# Strand pairing and side-chain fit against a universal stress protein

An exposed β-strand edge poses a two-part chemical problem. Its backbone offers hydrogen bonds to a partner strand, but water can supply those too, so a binder also needs side chains that fit the surrounding surface. Here the edge belongs to a universal stress protein from an Actinomycetota bacterium, and the partner is a 63-residue minibinder.

Target sequence: MNTVRKIVVGIDGSQSSINALTWALHEAKRHSAAVHVVHVWSLPLAVDPMGGVIFSPVEEFRSAAEGVLKRTLETVKSLVGDTKITSTVEYGSASQHLLDAASTADMVVVGRRGHGGFLGLLIGSVAEQIAHHAKCPAVIVPL

Starting binder: MEIEYEGATIVVEEKDGKVYIEIEAGDDYAYFFPKLENVKSPEDSLEKYEEFVRNLIDFLESR

Modelled complex:
Amino acid sequence: MNTVRKIVVGIDGSQSSINALTWALHEAKRHSAAVHVVHVWSLPLAVDPMGGVIFSPVEEFRSAAEGVLKRTLETVKSLVGDTKITSTVEYGSASQHLLDAASTADMVVVGRRGHGGFLGLLIGSVAEQIAHHAKCPAVIVPL
Amino acid sequence: MEIEYEGATIVVEEKDGKVYIEIEAGDDYAYFFPKLENVKSPEDSLEKYEEFVRNLIDFLESR
Repeated sequence: MNTVRKIVVGIDGSQSSINALTWALHEAKRHSAAVHVVHVWSLPLAVDPMGGVIFSPVEEFRSAAEGVLKRTLETVKSLVGDTKITSTVEYGSASQHLLDAASTADMVVVGRRGHGGFLGLLIGSVAEQIAHHAKCPAVIVPL
Repeated sequence: MEIEYEGATIVVEEKDGKVYIEIEAGDDYAYFFPKLENVKSPEDSLEKYEEFVRNLIDFLESR
């Protein structure tokens, strides 16, 4: 395994993503590595029966996403210690943003979610994409 | 391939050209997808990632 200097963690406010961040913070201390936390939000698309586009309250969804990241960071605040931690909120595809962030990281960590899936494992669709496509080692942490 | 290590069950599998390590401890599972091109045995994986695997076991048991 290469020297671990940067760990990317994907979070979505779920307990499994908080557990993933918790584990990543413990691992980062062992390597004196930095942790970069990524939360990705999107807008639900709704199409009326006539094919029109229905507006979504963008600012409410953006604000909620920023709240998720803030609450998650507060939840783990006592674990941060001297570890360098950075964070971002991104719009769009969670798997794409995490894969992009992972391309410059030594490890990517996400929570285990969902029911059955990739390789017959009980993991969510984002974890599945990360396991399949990440260019660095991937860790999937349970609930 | 399956072994017992420090009270945990470690399974090393290969599917779709990807090697992954399933770590079962504390009534739950974590999955590790290392960038290993060849895995001859679970012991080879443990030799390369022993400290990492032990830390995961400890985490799963302490939750």

At the start, the binder's fourth strand pairs with the target, Y31 to target I140 and F33 to target A138. The binder's helix lies against the target helix carrying W23 and E27. Every structure and outcome here is a computer prediction, with nothing measured at the bench. Each mutant is built on the current lead and compared with it.

## Y29V

Binder Y29, on the pairing strand, makes a backbone hydrogen bond to target R112. The thing to know about Y29V is that it strengthens the predicted interaction, and it becomes the current lead.

Valine only grazes target R112 and P142, while binder K35 gains a hydrogen bond to the backbone of target K135. Valine's preference for β-strands may help, since the local contacts offer little explanation.

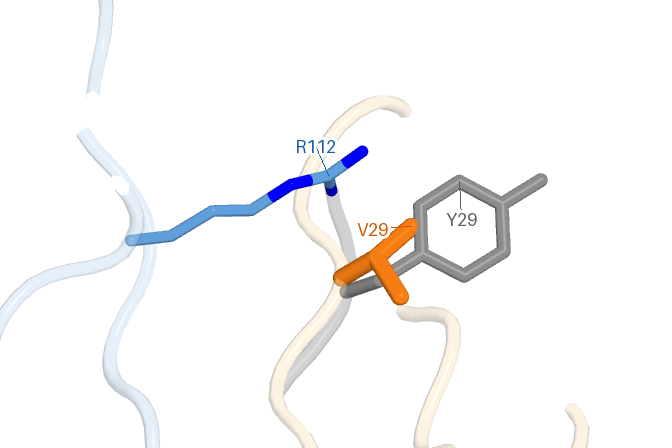
Y29V beside target R112, with the old side chain gray, the new one orange and target residues blue. Dashes in these pictures mark polar contacts in a single prediction; the discussion ignores those that don't recur across predictions.

## F32W and F33Y

Binder F32 rests on target P137 and V139, and F33 on target A131 and I140. With both substitutions, predicted affinity is much worse.

Y33 keeps the old contacts, but W32 makes only glancing ones, and binder F52 loses target M107. The bulky indole may fit poorly, though the added hydroxyl at 33 could also cost something.

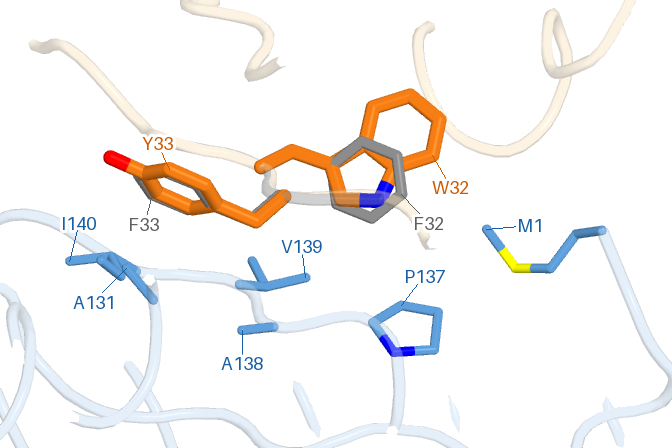
F32W and F33Y with target A131, P137, V139 and I140.

## Y31D

Besides pairing with the target strand, binder Y31 covers target R112, I123 and I140. If Y31D is engineered in, the target is expected to find the binder a far looser partner.

No reliable bound arrangement emerges. Aspartate is a poor strand former and puts charge where a ring covered two isoleucines, and either could explain the loss.

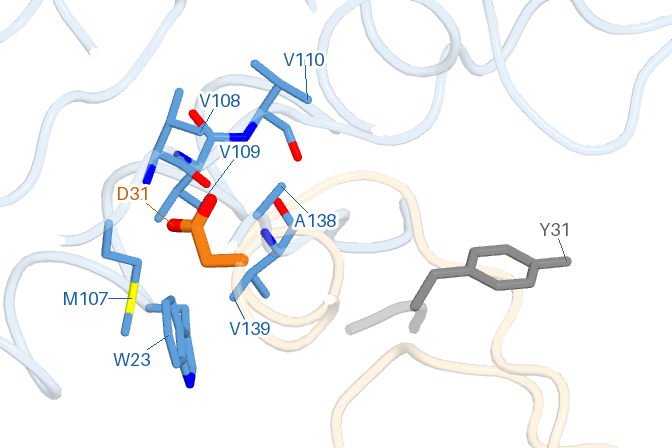
Y31D laid onto the earlier design's pose, with target residues including M107, A138 and V139.

## V29Q and A30Y

Binder V29 brushes target R112 and P142, and A30 brushes target I140 and P142. From what the model says, this pair likely diminishes binding a great deal.

The binder's placement becomes uncertain. There may be no room for tyrosine at 30, but the loss of valine is an equally open explanation.

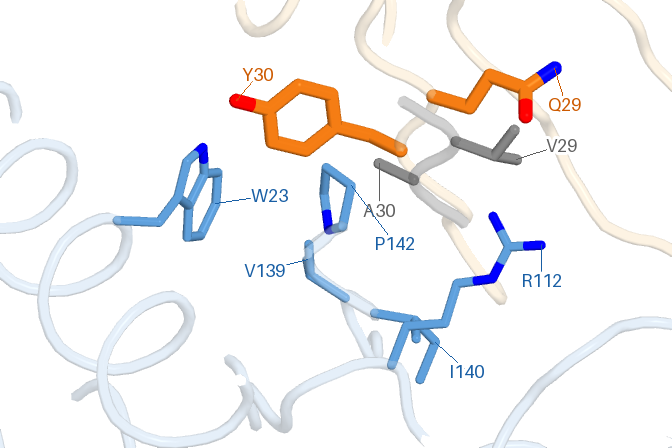
V29Q and A30Y near target R112, I140 and P142.

## F33D and P34A

Binder F33 sits against target A131 and I140, while P34 lightly touches target P137. If these substitutions go ahead, the current lead remains by far the better predicted binder.

The mutant has no convincing docked position. A carboxylate on a nonpolar patch is a plausible cause, although P34A is not tested separately.

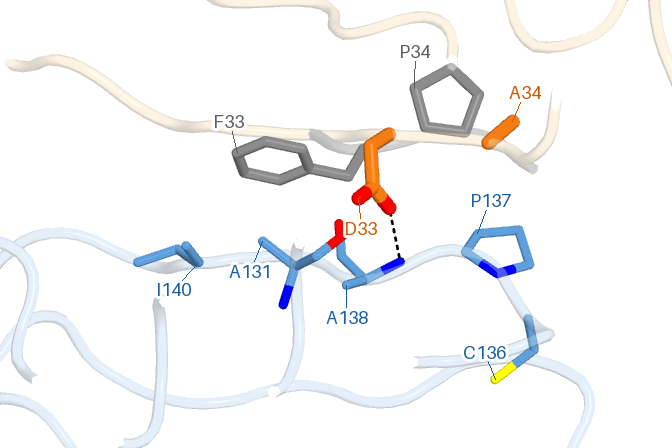
F33D and P34A with target A131, P137 and I140.

## F33M and R63W

Here the F33 ring on target A131 and I140 is replaced along with the binder's last residue, R63, which hydrogen-bonds to the backbone of target L143. The thing to know is that the pair greatly weakens the modelled interaction.

The complex is too uncertain to read contacts from. Methionine is nonpolar but flexible, and tryptophan gives up arginine's charge, so either might contribute.

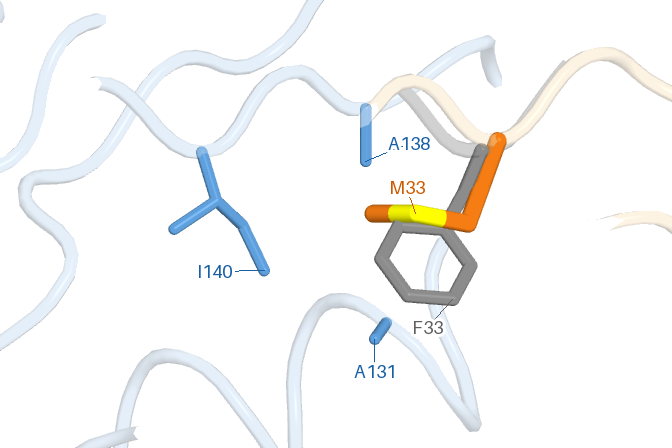
F33M near target A131, A138 and I140.

## Y31F and F59L

Binder Y31 lies on target R112, I123 and I140, and F59, in the helix, on target T22, W23 and H26. For Y31F with F59L, computed affinity drops sharply.

Both look conservative, yet no trustworthy pose results. The missing hydroxyl at 31 may matter, or leucine may cover target W23 less well than a ring does.

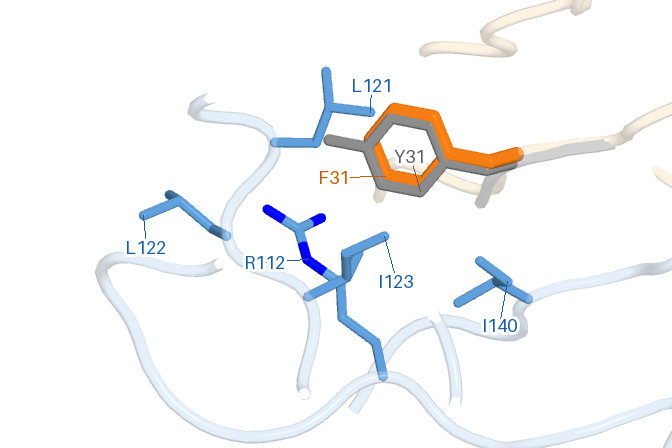
Y31F beside target R112, I123 and I140.

## Y31K and F33L

Binder Y31 and F33 supply the strand's backbone pairing and both touch target I140. With lysine and leucine in their places, the target is predicted to find a much looser partner.

The model cannot place this mutant with confidence. Lysine could be repelled by target R112, and removing both rings may leave the nonpolar surface poorly covered.

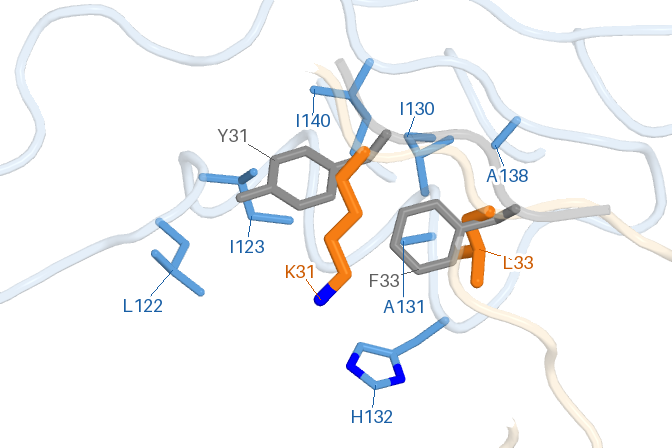
Y31K and F33L laid onto the earlier design's pose, near target I123, A131 and I140.

## F33Y and L56W

Binder F33 contacts target A131 and I140, and L56, in the helix, contacts target W23. According to the model, enlarging both likely cuts binding severely.

There is no dependable pose. The earlier F33Y mutant still docked, which hints at crowding by W56, but both tyrosine mutants fare badly and neither isolates it.

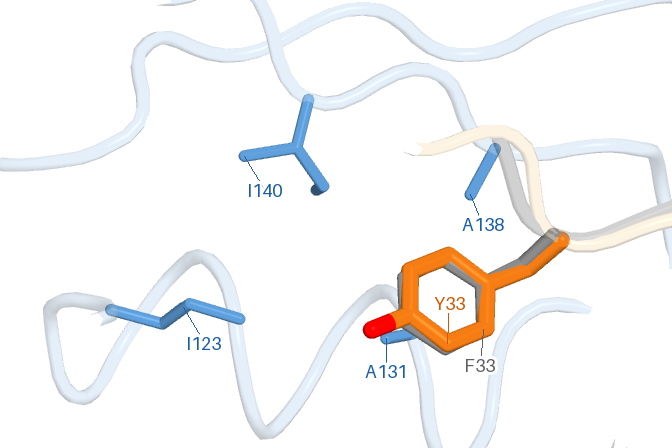
F33Y among target I123, A131, A138 and I140.

## F33V and N55F

This mutant changes F33, on target A131 and I140, and the binder helix's N55, which leans on target R30. Should it go ahead, the current lead stays far stronger in the prediction.

A well-defined complex fails to form. Valine may be too short for the patch, or phenylalanine may be ill suited to the polar surface around target R30.

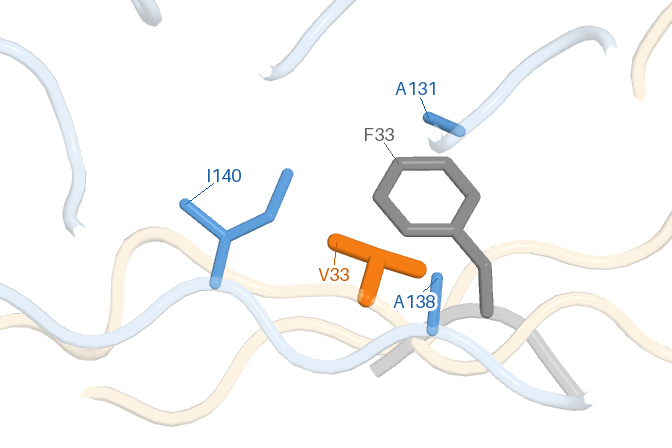
F33V laid onto the earlier design's pose, with target A131, A138 and I140.

## K18R and F33I

Binder K18, on the third strand, hydrogen-bonds to the backbone of target H132, and F33 covers target A131 and I140. The thing to know about this pair is that it greatly strengthens the predicted interaction. It becomes the current lead.

R18 now bonds to the backbones of target A131, H132 and A134. This is the end of a target helix, where free carbonyls suit a guanidinium group with several donors. I33 keeps the strand pairing and adds packing on target A138. Elsewhere, binder Y20 bonds to target H132 and L56 reaches target V139, while Y31 leaves target R112 and K35 leaves target K135. Either substitution, or both, could drive the gain.

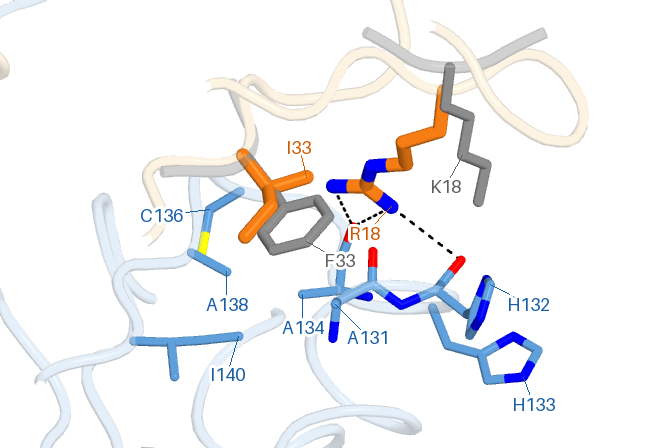
K18R and F33I with target A131, H132, A134, A138 and I140.

## E24R and F52Y

Binder E24, on the third strand, has no lasting target contact, while F52, in the helix, touches target V4, E27, H31 and M107. Predicted affinity improves, and both substitutions are carried forward.

Y52 keeps target E27, H31 and M107 and trades V4 for M1. R24 still makes no consistent contact, and binder V29 loses a backbone bond to target R112. A hydroxyl may suit the partly polar surroundings of 52, but the charge reversal at 24 could act from a distance.

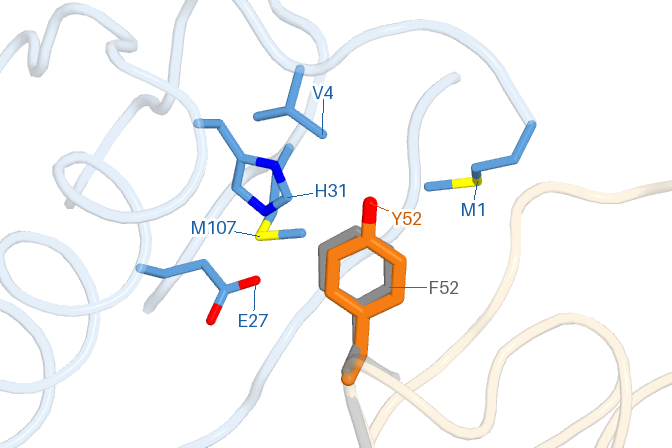
F52Y with target M1, V4, E27, H31 and M107.

## R18N and I33G

Binder R18 holds three backbone positions at the target's helix end, and I33 fills the space by target A131, A138 and I140. If these substitutions are built in, the target should find a far looser partner, by the model's estimate.

N18 scarcely reaches target H132, and G33 keeps only its backbone bond to target A138. Binder Y20 and P34 pick up contacts with target A131, apparently too little to compensate. Strand pairing seems insufficient without these side chains.

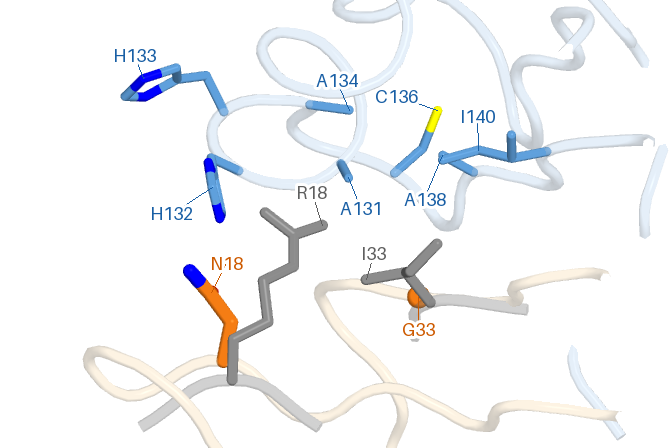
R18N and I33G with target A131, H132, A134, A138 and I140.

## Y20I and Y31D

Binder Y20, on the third strand, now only skims target A131 and H132, while Y31 covers target I123 and I140. From what the model says, this pair likely diminishes binding.

In this background the aspartate mutant does dock. D31 keeps its pairing with target I140 and forms a salt bridge with target R112, but loses target I123, and I20 makes no steady contact. An exposed salt bridge may be poor payment for lost nonpolar burial.

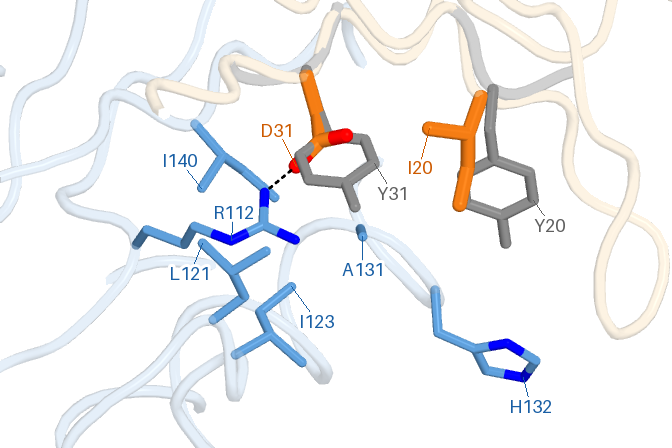
Y20I and Y31D with target R112, I123, H132 and I140.

## R18Y

Binder R18 hydrogen-bonds to the backbones of target A131, H132 and A134. If R18Y goes ahead, the current lead is still expected to be the better binder.

Tyrosine packs against target H132 and bonds to its backbone, but loses the other two partners. This lone substitution shows that arginine contributes in the model, probably by satisfying several carbonyls at once.

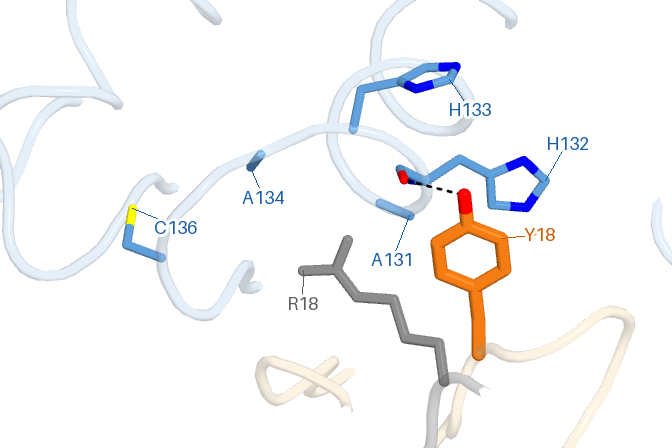
R18Y beside target A131, H132 and A134.

## Y20I and N55H

Binder Y20 is in slight contact with target A131 and H132, and N55 bonds to target E27 while resting on R30. The thing to know here is that the predicted interaction is about unchanged, so the current lead stays.

H55 bonds to and packs against both target residues, and I20 again has no stable partner. Unless the effects cancel, both substitutions are tolerated, which points to Y31D as the main cost in the earlier pair.

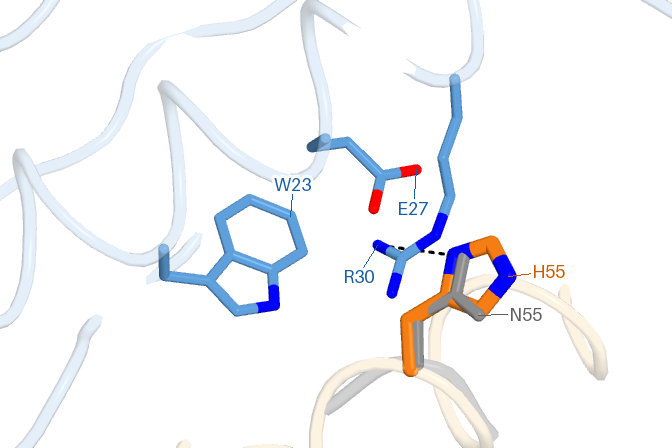
N55H with target W23, E27 and R30.

## P34V and K35L

At the end of the pairing strand, binder P34 grazes target P137 and K35 lies on target C136. With these two substitutions, computed affinity rises, and the mutant takes over as the current lead.

V34 packs on target P137, and L35 on target K135. Binder R18 adds packing on target H132 and H133, though it sits near the like charge of target K135. Valine suits a strand better than proline, and leucine removes a positive charge beside a target lysine, so either may help.

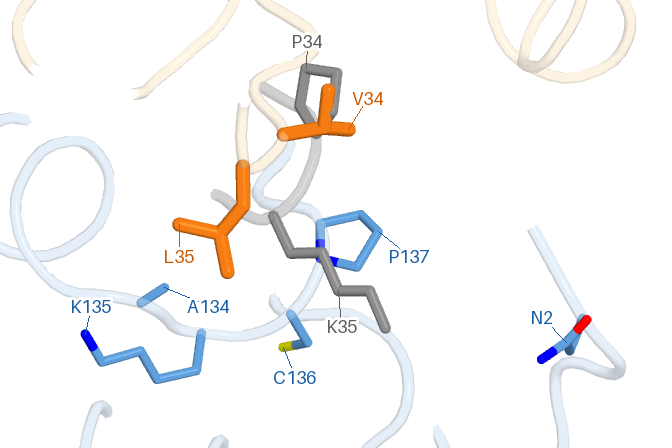
P34V and K35L with target K135, C136 and P137.

## A30K and F59I

Binder A30 just touches target I140 and P142, while F59 spreads over target N19, T22 and W23. With A30K and F59I installed, the target is predicted to find a much looser partner.

No credible pose remains. As in earlier mutants, enlarging 30 or removing the ring at 59 accompanies a large loss, but neither is isolated.

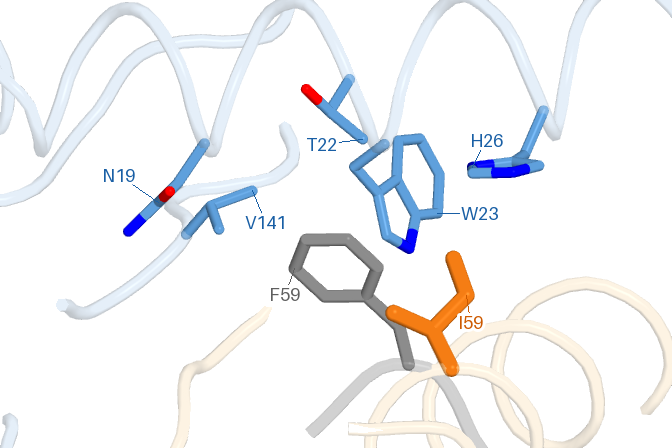
F59I with target N19, T22, W23 and H26.

## R18M and A30L

Binder R18 bonds to the backbones of target A131, H132 and A134, and A30 sits lightly by target I140 and P142. The model says this pair likely reduces binding drastically.

The docking is again unresolved. Methionine cannot donate arginine's hydrogen bonds, and leucine may crowd position 30.

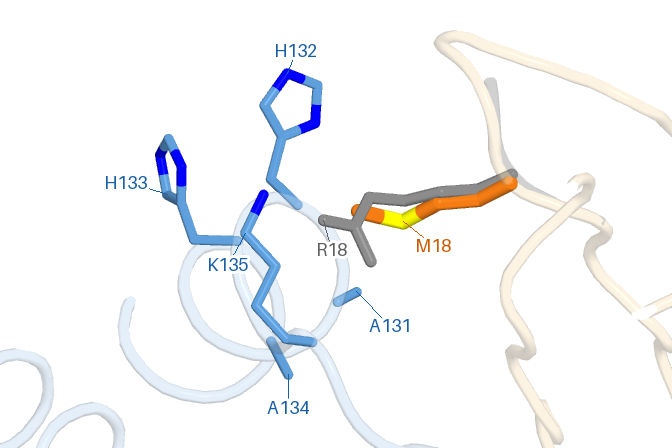
R18M laid onto the earlier design's pose, near target A131, H132 and A134.

## What this target wants

The best design overall carries K18R, E24R, Y29V, F33I, P34V, K35L and F52Y. Its interface is confidently modelled, and its predicted binding is far better than the starting binder's.

Final binder: MEIEYEGATIVVEEKDGRVYIEIRAGDDVAYFIVLLENVKSPEDSLEKYEEYVRNLIDFLESR

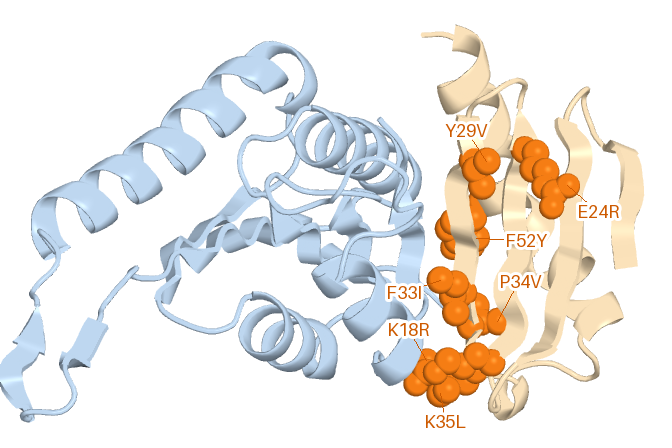
The final complex, with the target pale blue, the binder pale orange and side chains that differ from the start as orange spheres.

The predictions favor a strand that pairs with target A138 and I140 and covers the nonpolar surface alongside. On the binder, that means tyrosine at 31 over target I123, phenylalanine at 32 over target P137 and V139, and isoleucine at 33 against target A131. Nonpolar character alone is no guarantee at 33, since mutants with methionine, leucine or valine all fare badly, each alongside another substitution. The favored flanking residues are valine at 29 and 34 and leucine at 35.

Beyond the strand, the predictions favor arginine at 18 for the target's helix-end carbonyls. In the binder helix they favor Y52 by target E27 and M107, L56 and F59 around target W23, and a polar residue at 55.

Avoid aspartate at 31, even though it can form a salt bridge, and avoid trading away R18. On the weaker evidence of paired substitutions, also avoid charge or glycine at 33, larger residues at 30, tryptophan at 32 or 56, and loss of the ring at 59.